Interviewer: The target is an aminotransferase class I/II-fold pyridoxal phosphate-dependent enzyme from Bradyrhizobium.

Target sequence: MLTGDQSFVGETVATYRARRDRTLARINAIPGLSCRPPDGAFYLYVNCAGLIGRMTLAGTRLESDSDVVMHLLEAAGVAVVQGTAYGLSPFFRASIATSQSALDEGTDRIARAVAELR

Starting minibinder: QSLEEALKEVDFFVIIEYDDGSSSSFSSLSRDELAEILEKAREEHKKNPGEDSQEVIVNVRGRSFRVILVQ

Predicted structure:
Amino acid sequence: MLTGDQSFVGETVATYRARRDRTLARINAIPGLSCRPPDGAFYLYVNCAGLIGRMTLAGTRLESDSDVVMHLLEAAGVAVVQGTAYGLSPFFRASIATSQSALDEGTDRIARAVAELR
Amino acid sequence: QSLEEALKEVDFFVIIEYDDGSSSSFSSLSRDELAEILEKAREEHKKNPGEDSQEVIVNVRGRSFRVILVQ
């Protein structure tokens, strides 16, 4: 049931929750990545341990979350923050403070970059 | 600064597309080109510091890129 100020707050929270839940589900569907529901931050902390040891098409082995982040940037044009930069390895951090269309495009690109790995 | 150093300073999710709609050609970009794209996109973001997310068009070495910048 909607009421004045309460309806505005409820709609905003539902929008953030839907954005988070959809993006989380899309990340968890990518083989080699996993992500726990965040504790209310505007970030997803994605576990990329499943990609460590895999090879790019050029024959470069991914040996750290920094290597994973560089692969995502070079192969898919998506910049995220390597876990080494904030003391949590092997993870990367992705902001969800943007539109659903941008998040969908970003996650589609990440999925393609991961699918290239051997 | 190097691309890796630039990424350490980044708290945003960036999507880089070619202006012509091609999403499959990122493998043709050098690290220097990527660093320049990010630098120009960050400069454009500073012009509107109150926005959480911006979409900017930047030109690097004769090519146009669409960048979604998140702070």
């Amino acid at each position: 049931m909607l009421t004045g100020d309460q309806s505005f707050v409820g709609e905003t929270v539902a929008t953030y929750r839907a954005r988070r839940d959809r993006t989380l589900a899309r990340i968890n569907a990518i083989p080699g990545l996993s992500c726990r529901p965040p504790d209310g931050a505007f970030y997803l902390y994605v576990n990329c341990a499943g990609l460590i040891g895999r090879m790019t098409l050029a024959g470069t082995r991914l040996e750290s979350d920094s290597d994973v982040v560089m692969h995502l940037l070079e192969a898919a044009g998506v910049a995220v923050v390597q876990g080494t930069a904030y003391g949590l390895s092997p993870f990367f951090r992705a902001s969800i403070a943007t539109s659903q269309s941008a998040l969908d495009e970003g996650t589609d690109r990440i999925a393609r970059a991961v699918a290239e790995l051997r | 600064q190097s691309l890796e150093e630039a990424l350490k300073e980044v708290d945003f999710f960036v999507i880089i597309e070619y202006d012509d709609g091609s999403s499959s050609s990122f493998s043709s970009l050098s690290r220097d080109e990527l660093a320049e794209i990010l630098e120009k996109a960050r400069e454009e973001h500073k012009k509107n510091p109150g926005e959480d997310s911006q979409e900017v068009i930047v030109n690097v070495r004769g090519r146009s890129f669409r960048v979604i910048l998140v702070q």

Designer: All structures and outcomes here are computed predictions, and none is confirmed by experiment.

Interviewer: The first trial is L3→F, in the binder's first helix, where leucine rests against target M70 and L73. What happens?

Designer: It is predicted to weaken binding. Phenylalanine meets the same residues, so the contacts don't explain the loss, though a rigid ring may fit less comfortably. The starting design remains the baseline, the best so far.

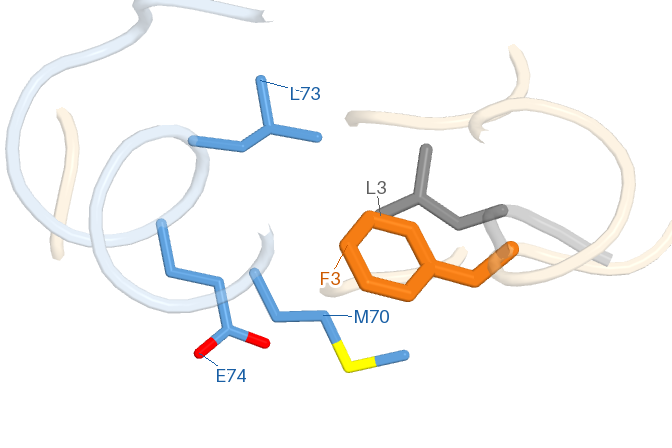
L3→F beside target M70, L73 and E74, with the old side chain gray, the new one orange and target residues blue. These views use one predicted model apiece and draw its polar contacts as dashes; the text goes by what most predictions agree on, which may be fewer bonds.

Interviewer: What about S23→Q with R31→I? Loop residue S23 grazes target E105, R109 and R112, while R31, in the second helix, contacts target M70 and forms a salt bridge with E74.

Designer: The pair is predicted to be strongly deleterious, and the binder can no longer be placed reliably. Isoleucine cannot form that salt bridge, but either mutation could be responsible.

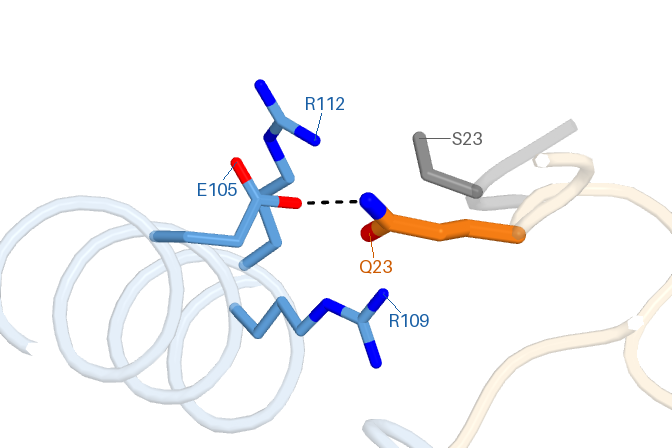
S23→Q with target E105, R109 and R112.

Interviewer: Suppose L3→F, at target M70 and L73, comes with F12→L, in a loop that brushes target A79.

Designer: That underperforms in silico. Both positions keep their contacts. Since L3→F is unfavorable alone, it could account for the result without F12→L.

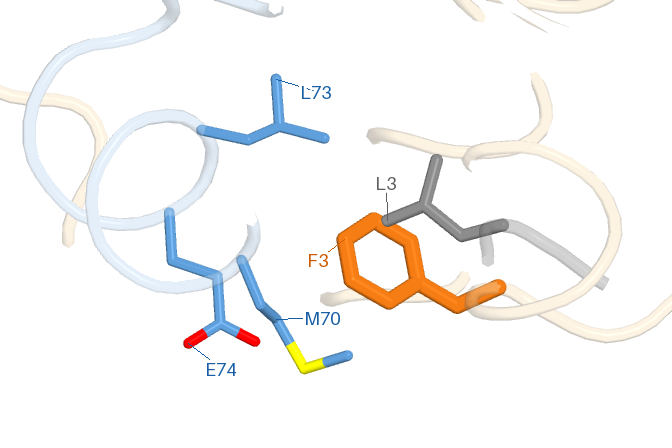
L3→F with target M70, L73 and E74.

Interviewer: Next come D11→H and L34→V. Loop residue D11 lies at the fringe of target Y43, V81 and R93, and L34, in the second helix, leans on target E74.

Designer: They are predicted to diminish binding sharply, leaving the binder's position uncertain. Removing a negative charge near target R93 or shortening the leucine might matter, but the two can't be separated.

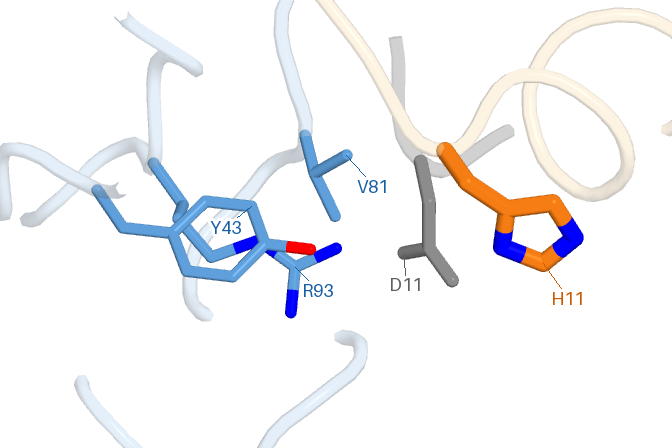
D11→H with target Y43, V81 and R93.

Interviewer: And F13→Y with F26→G? F13, on the first strand, nestles against target V78, V80, L103 and G106. Loop residue F26 covers target A76, G77 and R109.

Designer: These are predicted to be deleterious. Y13 keeps target V78 and V80 but trades L103 and G106 for S95, and G26 makes no lasting contact. Stripping away a ring could cost packing, as could bringing a hydroxyl into a nonpolar patch.

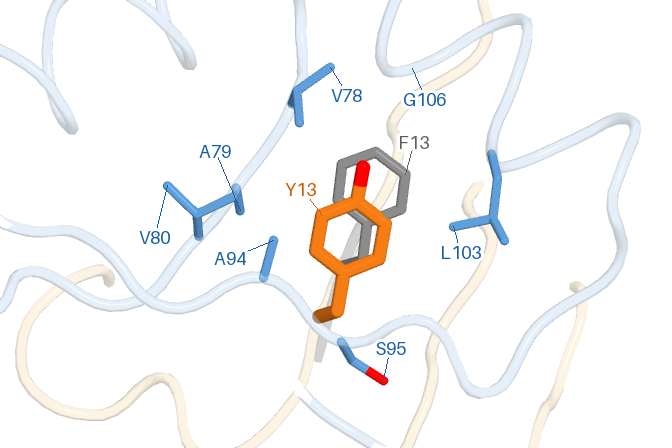
F13→Y with target V78, V80, S95, L103, G106 and their neighbors.

Interviewer: How does F12→Y fare, given that F12 only skims target A79?

Designer: It is predicted to be neutral and isn't kept. Tyrosine lightly touches target A79 and V80, probably too peripheral a place for its hydroxyl to matter.

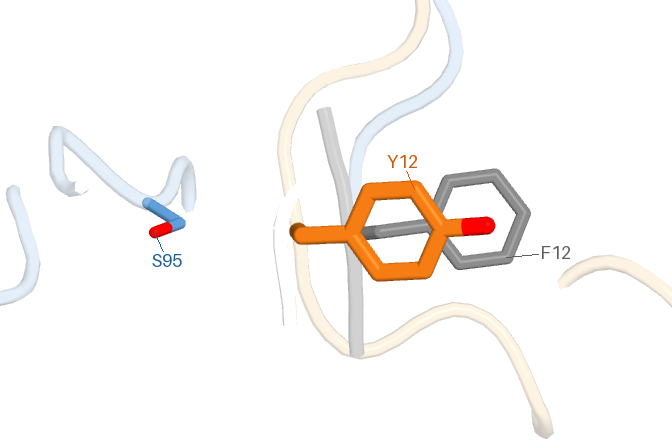
F12→Y with target S95.

Interviewer: Then there is E17→T, on the first strand. The glutamate forms a salt bridge with target R109 and sits near target E105.

Designer: This is predicted to strengthen binding and becomes the baseline. T17 hydrogen-bonds to target R109, and binder F13 gains contact with target S95. A neutral hydroxyl likely keeps the arginine engaged while relieving repulsion from E105, which appears to outweigh losing the salt bridge.

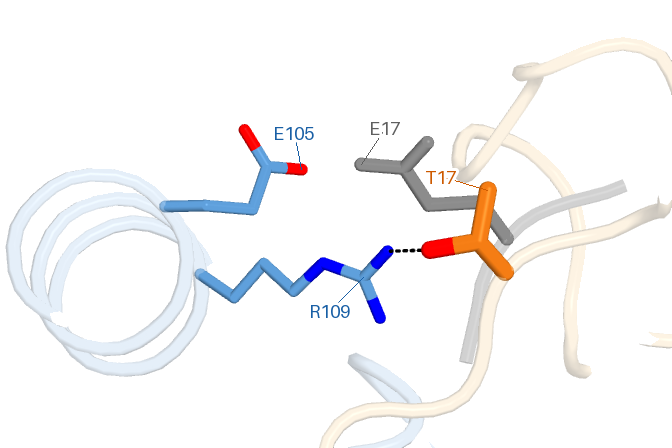
E17→T with target E105 and R109.

Interviewer: What of L3→I plus R31→F? L3 meets target M70 and L73, and R31 touches M70 while pairing with E74.

Designer: The combination underperforms in silico. I3 keeps its partners, whereas F31 simply lies against target E74. Binder F26 and S27 gain backbone hydrogen bonds to E74, and binder L34 loses touch with it. The missing salt bridge is a plausible cost, though isoleucine's different shape may contribute.

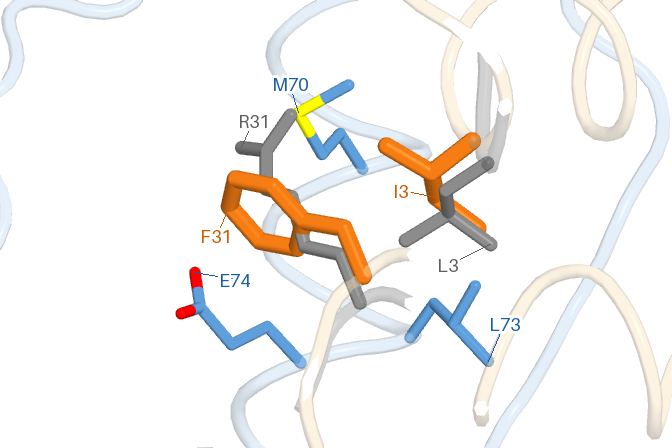
L3→I and R31→F with target M70, L73 and E74.

Interviewer: Take L38→D, in the second helix. That leucine makes only glancing contact with target L73 and A79.

Designer: It is predicted to weaken binding severely, and no dependable arrangement of the complex emerges. A charge may be costly beside those nonpolar residues, or the leucine may support the binder's own core.

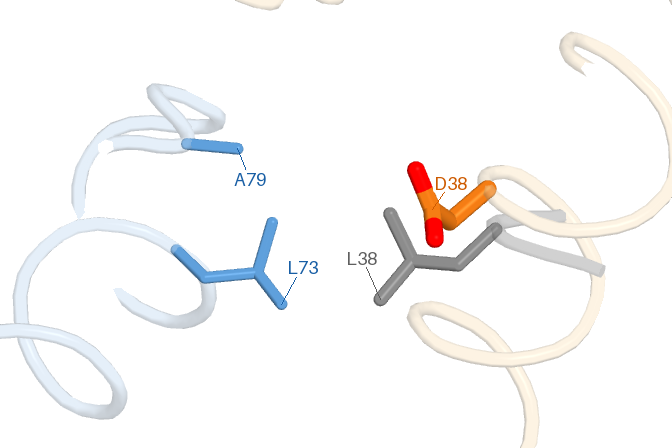
L38→D with target L73 and A79.

Interviewer: Now I15→P and I16→A, on the first strand. I15 lies against target A102, G106 and R109. I16 contacts target G77, and its backbone hydrogen-bonds to G77 and R109.

Designer: They are predicted to be highly deleterious. P15 takes up contact with target G77 and a backbone bond to R109, while A16 scarcely reaches R109. Binder V14, T17 and L34 lose contacts, although D11 gains target Y43 and R93. The strand seems to slip, perhaps because proline lacks a backbone NH and alanine offers little packing.

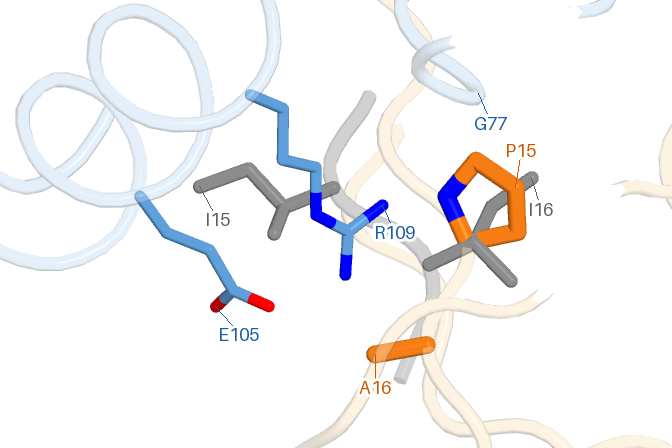
I15→P and I16→A with target G77, E105 and R109, the old binder laid onto the new pose.

Interviewer: What follows from S23→L with V70→T? S23 is marginally near target E105, R109 and R112. Binder V70, on the third strand, sits against target S95, A97 and T98.

Designer: They are predicted to diminish binding. L23 contacts target R109, and T70 hydrogen-bonds to target S95 and the backbone of A97 while still touching T98. Those bonds may not repay the cost of pulling a hydroxyl out of water, but the leucine could also be at fault.

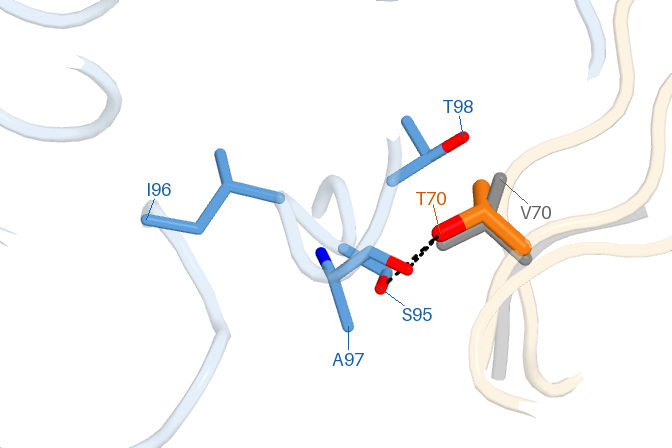
V70→T with target S95, I96, A97 and T98.

Interviewer: And I15→E alone, replacing the isoleucine that meets target A102, G106 and R109?

Designer: It underperforms in silico by a wide margin. E15 gives up those contacts and lies against target E105. Like charges probably clash, and this spot appears to need a nonpolar side chain that suits a strand, which would fit the proline result too.

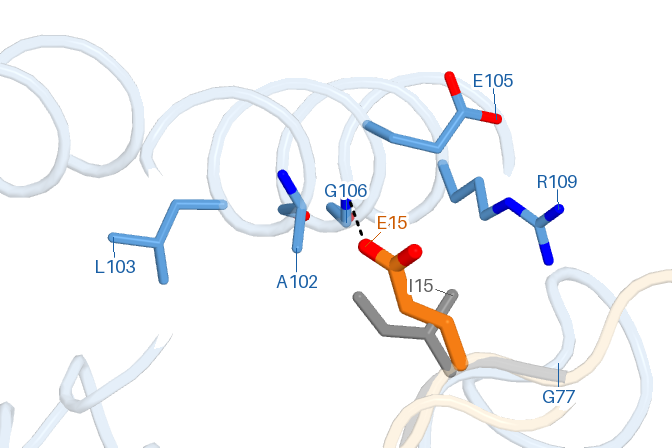
I15→E with target A102, E105, G106, R109 and their neighbors.

Interviewer: Consider L7→F and V70→M. L7, in the first helix, touches target V69, M70 and L73, and binder V70 touches target S95, A97 and T98.

Designer: Together they are predicted to weaken binding. F7 adds target A79, but binder M70 loses target S95, and binder E4 parts from target M70. Either larger side chain might nudge the surfaces apart.

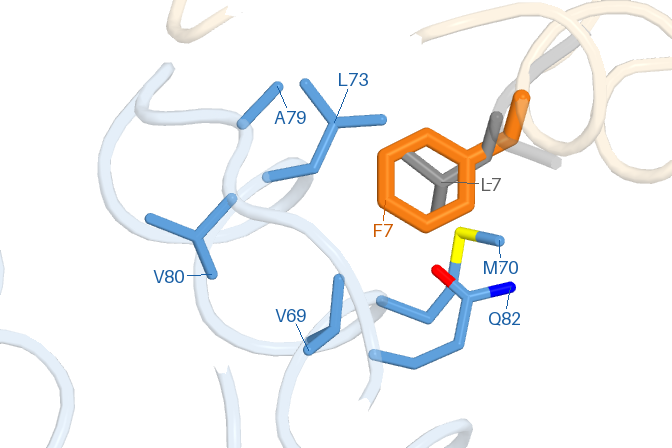
L7→F with target V69, M70, L73, A79, V80 and Q82.

Interviewer: How about V14→A with V56→R? V14, on the first strand, contacts target A79 and pairs with its backbone. V56, on the second, has no consistent target partner.

Designer: The pair is predicted to be beneficial and joins the baseline. A14 keeps the backbone bond but sheds the packing, and R56 still makes no persistent contact. Binder F26 and S27 gain backbone bonds to target E74, while binder L34, S53 and V70 lose some packing. The binder may settle differently, but neither mutation can take the credit alone.

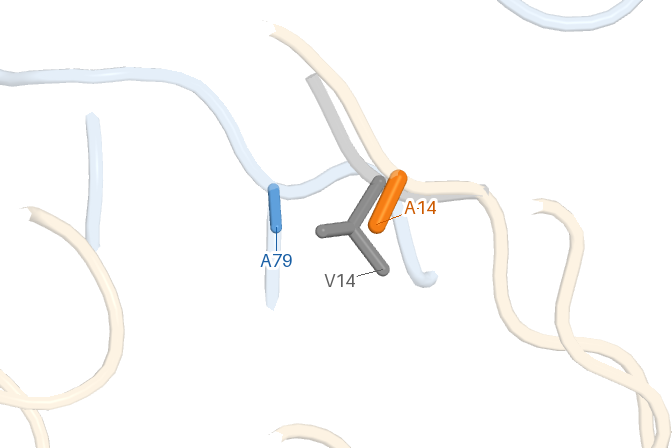
V14→A with target A79.

Interviewer: What do S23→E and V70→Y do? S23 now hydrogen-bonds to target R112 through both backbone and side chain, and V70 rests on target A97 and T98.

Designer: They are predicted to reduce binding greatly. E23 loses hold of the target despite the nearby arginine, and Y70 retains only target T98. Both sites may lack room for bigger residues.

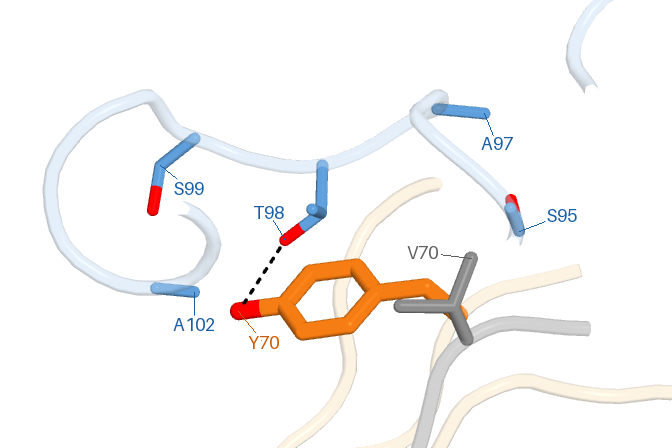
V70→Y with target S95, A97, T98, S99 and A102.

Interviewer: Next are E4→R and S27→R. E4, in the first helix, touches target M70, and loop residue S27 shares a backbone hydrogen bond with target E74.

Designer: This design outperforms the baseline in silico and replaces it. Both old contacts survive. R4 adds a salt bridge to target D67, and R27 adds one to target E116 while lying along E74 and A75. Binder L7, V70 and Q71 also gain contacts, though L38 leaves target A79. Long, positive side chains likely complement this acidic surface, with their separate shares unknown.

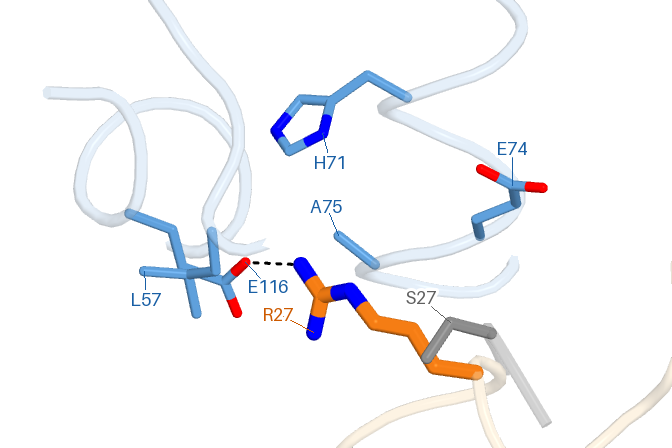
S27→R with target L57, H71, E74, A75 and E116.

Interviewer: And D11→N with F13→M? D11's backbone hydrogen-bonds to target R93, and F13 meets target V78, V80 and S95.

Designer: These are predicted to be neutral, so the baseline stands. N11 keeps the bond, which needs no side-chain charge. M13 exchanges target V78 for A94, while binder L38 regains target A79 and I15 loses G106. Methionine may be an adequate nonpolar substitute, unless the two effects cancel.

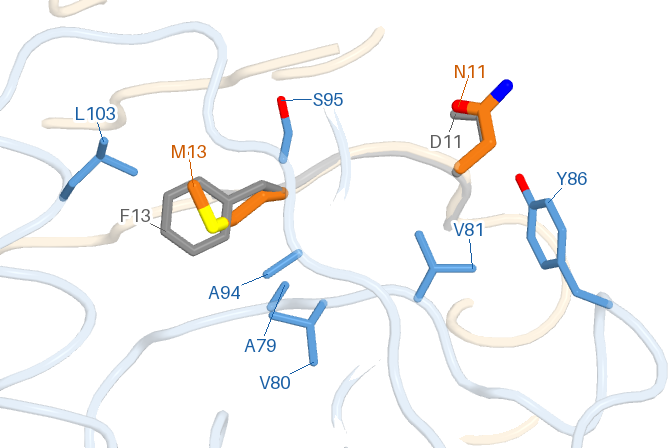
F13→M and D11→N with target V80, V81, A94, S95 and their neighbors.

Interviewer: What about the loop mutations F26→I and D52→P? F26 spans target E74, A76 and G77 and bonds to E74's backbone, while D52 just brushes target A97.

Designer: They are predicted to be deleterious. I26 touches only target A76, and P52 is disengaged. Binder S23 and R27 lose backbone bonds, R31 shifts its packing from target M70 to E74, and L38 gains target L73. As with glycine earlier, losing the broad ring may unseat this loop, though proline could contribute.

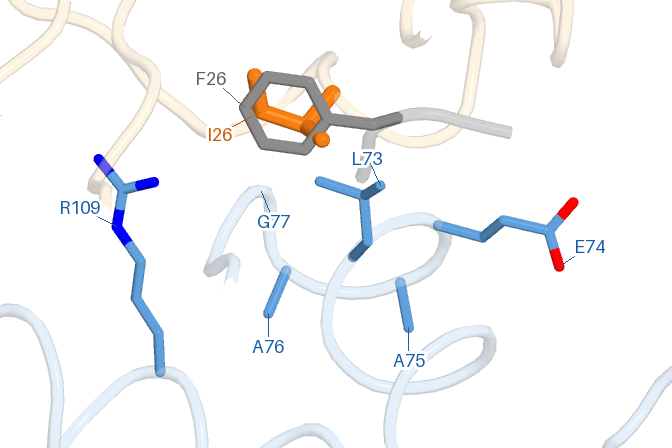
F26→I with target E74, A76, G77, R109 and their neighbors.

Interviewer: Then V70→P and Q71→E, at the binder's tail? V70 contacts target S95, A97 and T98, and Q71's backbone bonds to S95.

Designer: They are predicted to weaken binding drastically. P70 only grazes those residues, and E71 bonds to the backbone of target A97 instead. Farther away, binder R4 loses target D67 and M70, and L7 loses V69, although L38 gains A79. Proline may distort the strand and tilt the binder, but the added charge is also a suspect.

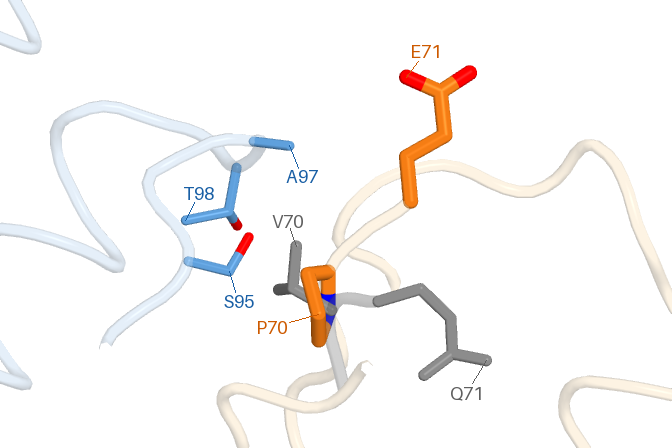
V70→P and Q71→E with target S95, A97 and T98.

Interviewer: Which design is best overall?

Designer: The one carrying E4→R, V14→A, E17→T, S27→R and V56→R. It is predicted to bind far better than the start, with a confidently modelled interface.

Final sequence: QSLREALKEVDFFAIITYDDGSSSSFRSLSRDELAEILEKAREEHKKNPGEDSQERIVNVRGRSFRVILVQ

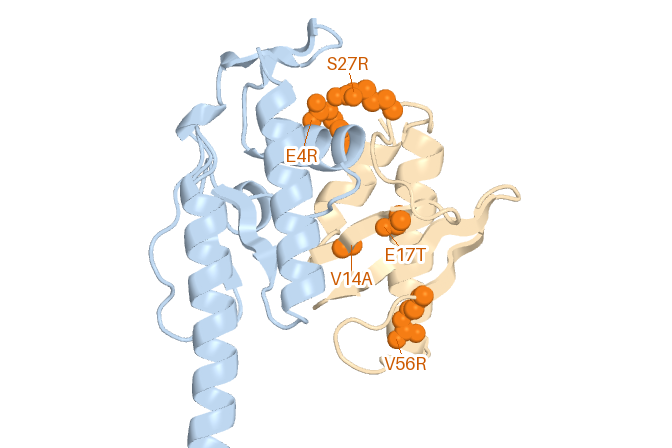
The final complex, with the target pale blue, the binder pale orange and side chains that differ from the start as orange spheres.

Interviewer: So what does this target want from a binder?

Designer: The predictions favor a strand whose backbone pairs with target G77 and A79, through binder positions 16 and 14, where alanine suffices. Around that, they favor nonpolar side chains: phenylalanine or perhaps methionine at 13 against target V80, isoleucine at 15 against A102 and G106, and leucines at 3 and 7 against the helix bearing M70. Phenylalanine at 26 covers target A76 and G77, and a compact valine at 70 meets S95, A97 and T98.

Among polar contacts, they favor arginines at binder positions 4, 27 and 31, facing target D67, E116 and E74, with neutral threonine at 17 for target R109 and a small serine at 23 for R112.

The clearest things to avoid are acidic residues at binder positions 15, 17 and 38, and phenylalanine at 3. Prolines in the contacting strands and replacements at 23, 26, 31 or 70 also look unfavorable in the predictions, though that evidence comes only from paired mutations.